# Side-chain changes in a minibinder against an RNA polymerase sigma subunit

The target is RNA polymerase subunit sigma from Alphaproteobacteria.

Target sequence: MLSEPSDEDLMSAIAEGDQKAFNLLTSRHLKMVHAIALQRLKHPSDAEEVAQDVFTRLWQNAPKWEAEAKISTWLYRVCVNRSIDMLRRRKPMTDIDDVPEIPDSADNALQTLEAKDRKKHMEQALGHLTSEQRDAIQLVYFSEMRQQEAADALGLSLAALESLLRRARKKLHTVLDENYEELY

Starting minibinder: MLIKFLKYLINHPNKVELKQFMNLIKILMDDTIDDGKKKGKLTKEDKKYLKKLAKIYIKFKKKYEKLKQ

Co-folded model of the target and the binder:
């Protein structure tokens, strides 16, 4: 009987200043936006900053919204663009230069260094894939989104998403088959 | 690249990453099995590959279950 409002219904309400509609739309899409930002930036606080910026831009653009694309597609594209902009603002990073000059505490400084080390290794993990392939893996395999929903967010047909994932799996197969002994 | 991260993850386990890469490994195994069904037989190389992935999966699963405790 009672169904959840559509993204389009929520956008109409947001355009009129409805904060509850904005909170609902944000909570509906936050997981996807945060996952893509985190995958691309490999840094939790930067991913949080991008996610906040994406939804702020949604709020600001809601009055001008024209339904030419799905909301999830728009959110994804803004997330990618903001992530690229953030990467361009970063200095080239080294392990020693990544320690805050004035850390809040010794525990905070150690946590920062551990996060940086993990980020470095994670950035290398899927480096053979295109960024689109990594996004698809993130949404479908890591976030376990339904394939149609992931295709909608990525702005792809379902067939195009399946082809993209198949090519990604092929590359990963080659990497794992050729380098297994290095693991053990 | 991927292999380096898998080694890192074994030594620095993280619950979310273990689950993510366990899912990925399982998908890659299923992909190989499905290819074998289309060809009518798993090759000797396919079976070797599947054994490799199964060993990684089991190792990750043990690490994952320890973190749930």

All structures and effects described here come from computational prediction, and none from measurement.

## Step 1: M1Y

With M1Y, the binder is predicted to bind worse than the starting design. The methionine, at the flexible N-terminus, only grazes target Q124, A125 and H128. Tyrosine rests against Q124, but that contact brings no net benefit, perhaps because a bulky ring is awkward to accommodate here. The starting design remains the current lead.

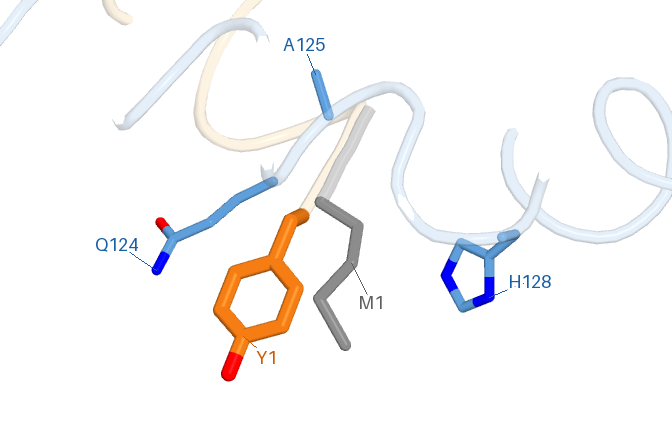
M1Y beside target Q124, A125 and H128, with the old side chain in gray, the new one in orange and target residues in blue. The close-ups each come from a single predicted structure, whose polar contacts are dashed; the discussion ignores those that don't recur across predictions.

## Step 2: F5H

F5H ranks lower than the current lead. In helix 1, F5 lies against target H121, M122 and A125, whereas histidine keeps only M122. The smaller, more polar ring probably covers this largely nonpolar patch less well. Contacts also shift elsewhere: binder K7 loses its hydrogen bond to the target E182 backbone, while binder K59 gains one to the L183 backbone. F5 stays.

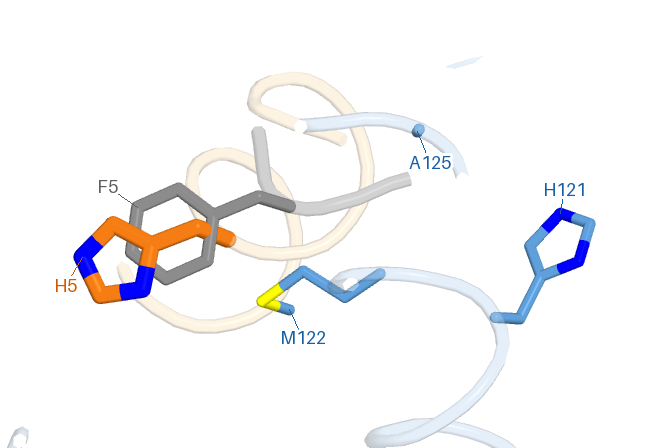
F5H with target H121, M122 and A125.

## Step 3: D31L

The D31L variant is expected to be a much weaker binder. D31, in helix 2, lies against target R169 and forms a salt bridge with it. Leucine is similar in size but has no charge to offer the arginine, and the variant cannot be placed reliably on the target. This suggests that the charge pair helps anchor helix 2, so the lead keeps its aspartate.

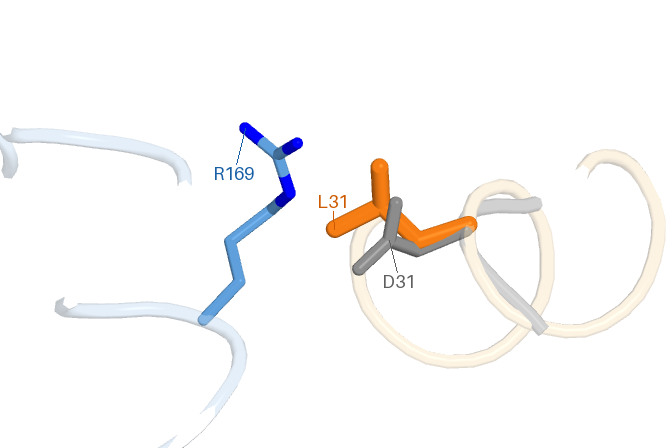
D31L near target R169, with the variant overlaid on the earlier design's pose.

## Step 4: I27L

I27L underperforms in silico and is set aside. I27 sits on helix 2 against the ring of target Y141. Leucine is just as hydrophobic but branches farther from the backbone, so shape may be what matters. The variant's position on the target is too uncertain to identify any new contacts or confirm that explanation.

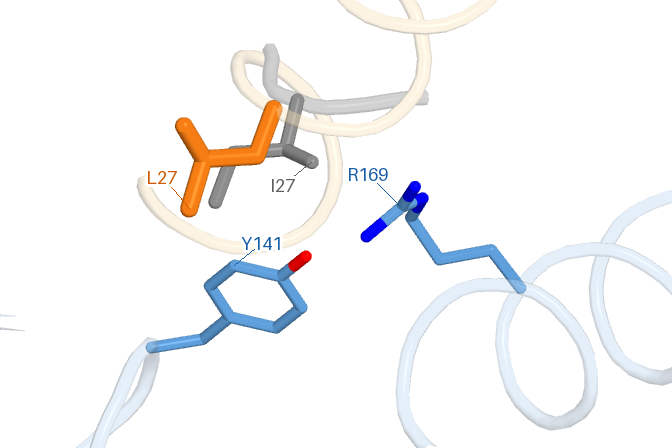
I27L with target Y141 and R169.

## Step 5: K52R

K52R is predicted to bind better and becomes the current lead. K52, in helix 3, makes a salt bridge with target D177, hydrogen-bonds to its backbone and leans on target Y180. In this model, arginine retains only the Y180 contact, so the contacts do not explain the gain. Arginine does preserve the positive charge, and its flat guanidinium group is generally well suited to lying against an aromatic ring.

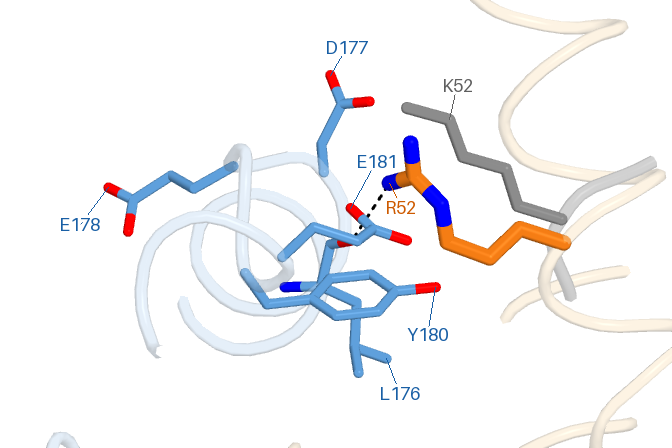
K52R with target L176, D177, E178, Y180 and E181.

## Step 6: I3V

Adding I3V gives what is expected to be a stronger binder. In the current lead, I3 of helix 1 contacts target L176, while valine meets N179, E182 and L183. Removing a carbon may let the helix settle more comfortably while keeping a nonpolar, beta-branched side chain. That reading is tentative, since isoleucine reaches these same residues in the starting model. The lead now carries I3V+K52R.

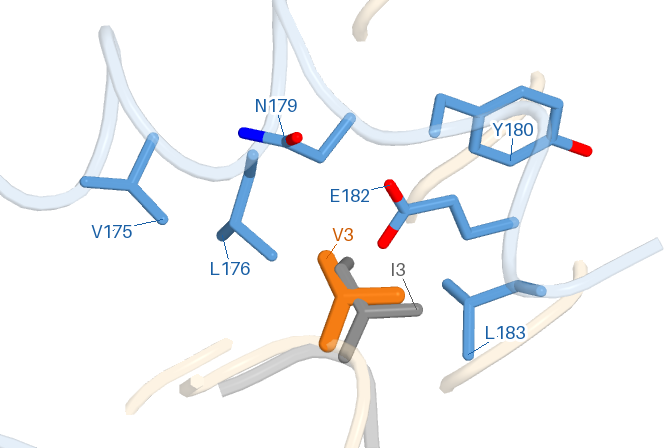
I3V with target V175, L176, N179, Y180, E182 and L183.

## Step 7: N14H

N14H ranks about level with the current lead. N14, in the loop between helices 1 and 2, scarcely reaches target R118. Histidine makes fuller contact with that arginine, while binder Y49 loses its contact with target L176. The two effects may cancel, or this loop position may simply matter little. The change is not carried forward.

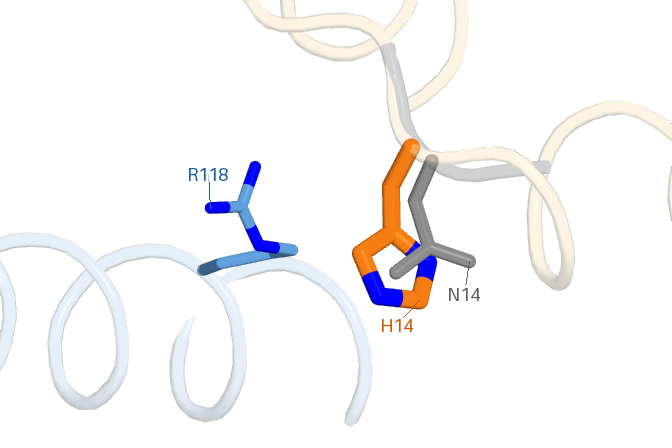
N14H beside target R118.

## Step 8: V3T

V3T is predicted to bind far worse. V3 touches target N179, E182 and L183. Threonine stays against N179 and hydrogen-bonds to its backbone, but gives up the other two, and binder M1 comes away from target Q124. Because threonine is almost the same shape as valine, polarity is the likely problem: the new hydrogen bond apparently cannot repay the lost nonpolar packing. Valine is retained.

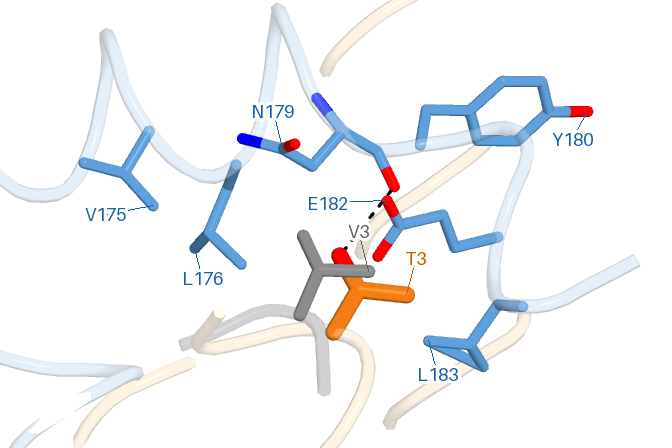
V3T with target V175, L176, N179, Y180, E182 and L183.

## Step 9: K59F

K59F ranks far below the current lead and is dropped. K59, in helix 3, makes only glancing contact with target Y184. Phenylalanine could in principle stack on that tyrosine, but no dependable bound arrangement emerges. So faint an original contact does not explain so large a loss. Trading a flexible, charged side chain for a rigid hydrophobic one may disturb the binder itself.

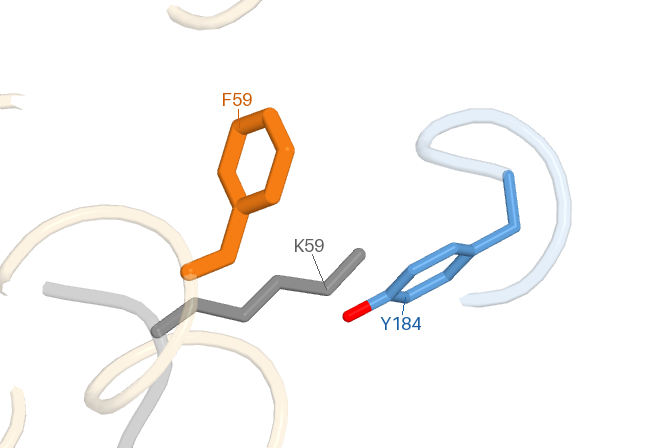
K59F beside target Y184.

## Step 10: K7V

A weaker binder is expected from K7V. From helix 1, K7 hydrogen-bonds to the backbone of target E182 and lies along L183. Valine keeps the L183 contact but has neither the reach nor the donor group for the hydrogen bond. That loss is a plausible cause, and valine's lower helix propensity may add to it. K7 remains.

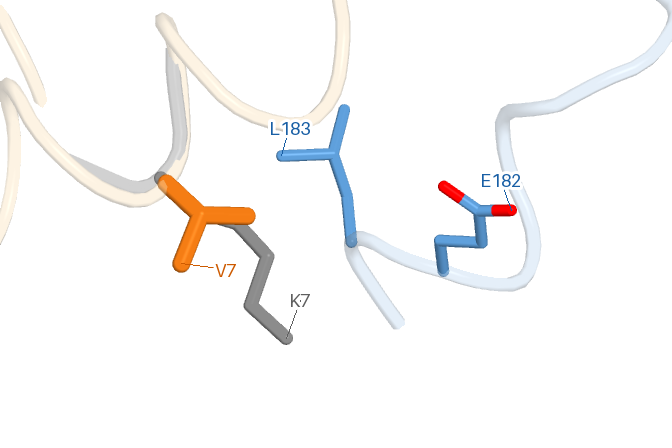
K7V with target E182 and L183.

## Step 11: M1Y

Made this time on the I3V+K52R lead, M1Y again underperforms in silico. Methionine now contacts target Q124 and H128, and tyrosine keeps only Q124. Binder L2 also loses its backbone hydrogen bond with target A125, and binder Y8 loses its hydrogen bond to target D117. The ring may be nudging helix 1 out of position. The lead is unchanged.

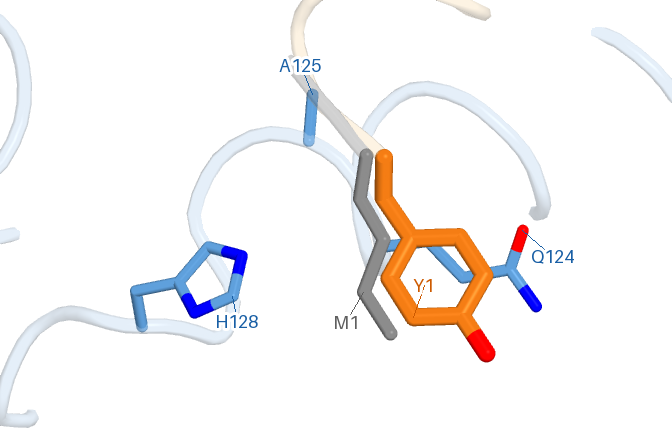
M1Y with target Q124, A125 and H128.

## Step 12: Y49D

With Y49D, predicted binding is much worse. Y49, in helix 3, spans target H173, L176 and D177. Aspartate touches and hydrogen-bonds to H173, but abandons L176 and puts a negative charge close to D177. Binder L28 also shifts from target L172 to H173. Lost aromatic coverage and charge repulsion probably both contribute, though this change cannot separate them. The tyrosine stays.

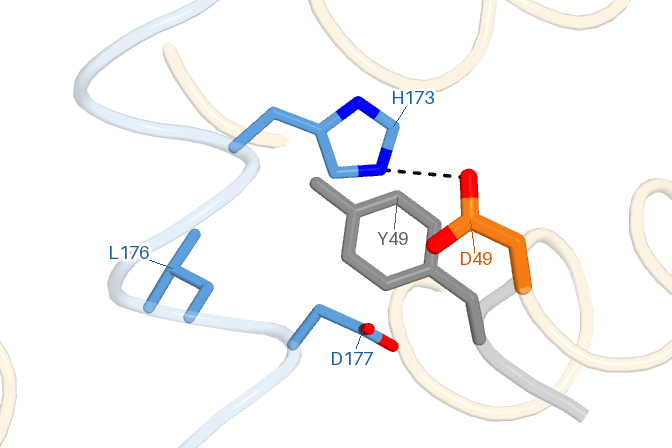
Y49D with target H173, L176 and D177.

## Step 13: I56F

The I56F variant ranks lower and is not kept. I56, in helix 3, nestles against target Y180 and L183, while phenylalanine finds no lasting contact with the target. Helix 1 is affected too: binder M1 loses target Q124, L2 loses its backbone hydrogen bond with A125, and V3 loses N179. The larger ring probably fits poorly and shifts how the binder sits.

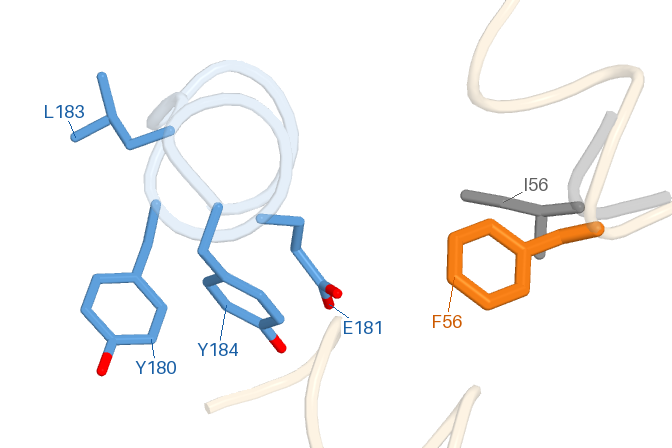
I56F with target Y180, E181, L183 and Y184.

## Step 14: M1S

M1S outperforms the current lead in silico. Methionine rests against target Q124 and H128, and serine exchanges those contacts for a backbone-to-backbone hydrogen bond with Q124. The bond does not involve the hydroxyl, so the likely benefit is that a small side chain lets the two main chains approach. This also fits the lower ranking of bulky tyrosine here. The lead becomes M1S+I3V+K52R.

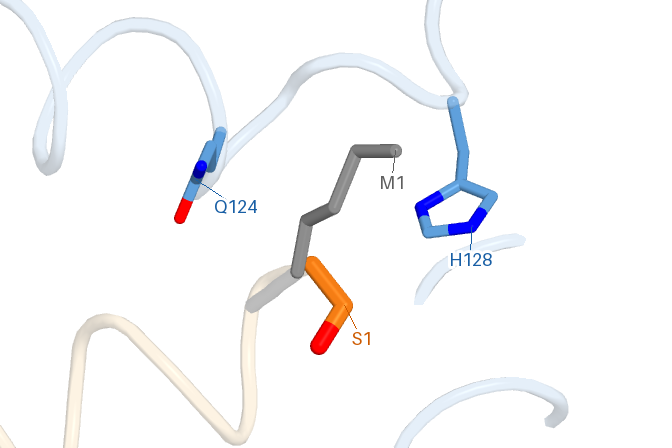
M1S with target Q124 and H128.

## Step 15: L6Y

L6Y is expected to make the binder much weaker. L6, in helix 1, only brushes target L176 and L183. Tyrosine presses on L183, and binder L28, D31 and Y49 pick up interactions with target H173. However, binder S1 and L2 lose their backbone hydrogen bonds with target Q124 and A125, and V3 loses L176. The ring appears to wedge the start of helix 1 away from the target. L6 is retained.

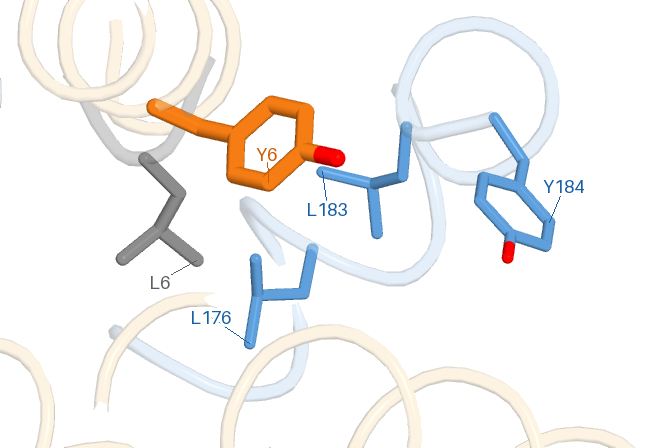
L6Y with target L176, L183 and Y184.

## Step 16: L2M

L2M ranks far lower than the current lead. At the start of helix 1, L2 fits against target A125, L172 and L176, and its backbone hydrogen-bonds with that of A125. Methionine keeps the A125 and L176 contacts and reaches V175, but loses L172 and the hydrogen bond. Branched leucine probably fills this site in a way that holds the main chain in place, and it stays.

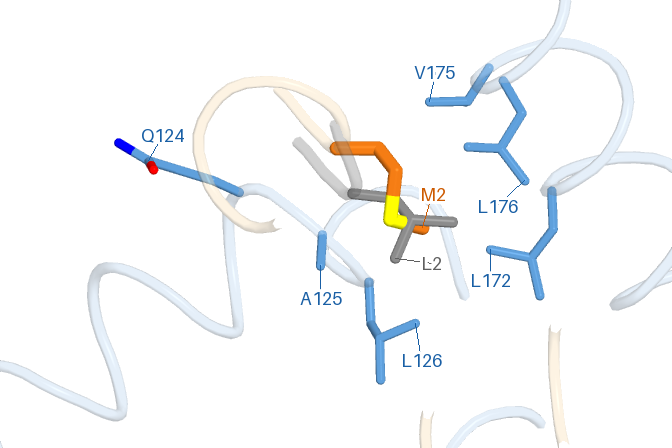
L2M with target Q124, A125, L126, L172, V175 and L176.

## Step 17: N23S

The N23S variant is predicted to bind worse. N23, in helix 2, hydrogen-bonds to target E144. Serine seems too short to do so and merely skims target Y141. Some contacts appear elsewhere, including binder L2 with target V175, but L2 loses L172 and the backbone hydrogen bonds at binder S1 and L2 disappear. The cost may therefore be both local and distant. N23 is kept.

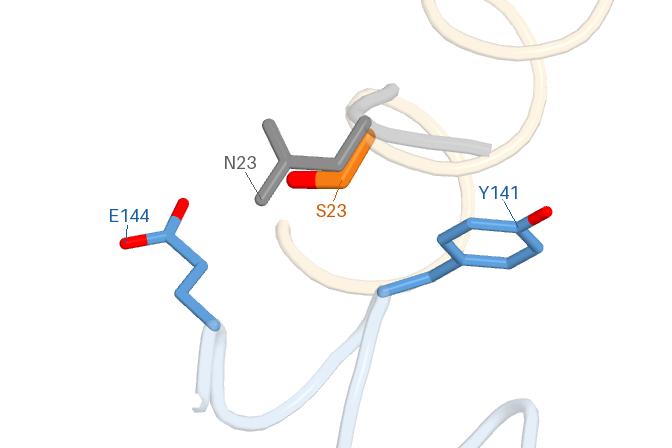
N23S with target Y141 and E144.

## The final design: M1S+I3V+K52R

The best design overall carries M1S+I3V+K52R. It ranks far higher than the starting design, and its interface is predicted with confidence. In this model, binder R52 forms a salt bridge with target D177 as well as contacting Y180, and binder V3 touches target L176, N179, E182 and L183.

Final sequence: SLVKFLKYLINHPNKVELKQFMNLIKILMDDTIDDGKKKGKLTKEDKKYLKRLAKIYIKFKKKYEKLKQ

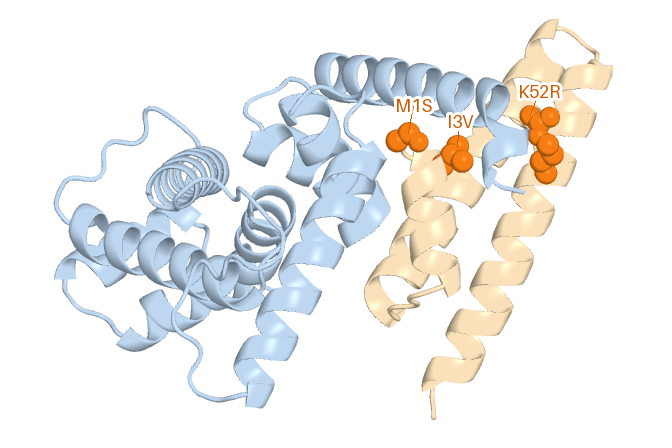
The final complex, with the target in pale blue, the binder in pale orange and the side chains that differ from the start as orange spheres.

## What this target wants from a binder

The predictions favor closely fitted nonpolar side chains in helix 1: leucine at position 2 against target A125, L172 and L176, valine at 3 near L183, and phenylalanine at 5 over H121, M122 and A125. A small residue at position 1 and leucine at 6 appear to let the binder's N-terminal backbone pair with target Q124 and A125. Binder K7 supplies a long hydrogen-bond donor for the target E182 backbone.

In helix 2, they favor isoleucine at 27 against target Y141, aspartate at 31 opposite R169, and asparagine at 23 within reach of E144. In helix 3, they favor tyrosine at 49 across target H173, L176 and D177, arginine at 52 by D177 and Y180, and isoleucine at 56 against L183. Binder Y8, H12 and E17 around target R118, and Q20, F21, L24 and L28 along target Y141, F142, R169 and L172, complete the modelled interface, although their preferences are untested.

The predictions argue against aromatic rings at binder positions 1, 6, 56 and 59, more polar replacements at 3 and 5, loss of the charge at 31, and an acid facing target D177. Even conservative hydrophobic swaps at 2 and 27 rank lower. A new contact or hydrogen bond is no guarantee of better predicted binding, especially when it comes at the expense of nonpolar packing or the N-terminal backbone bonds.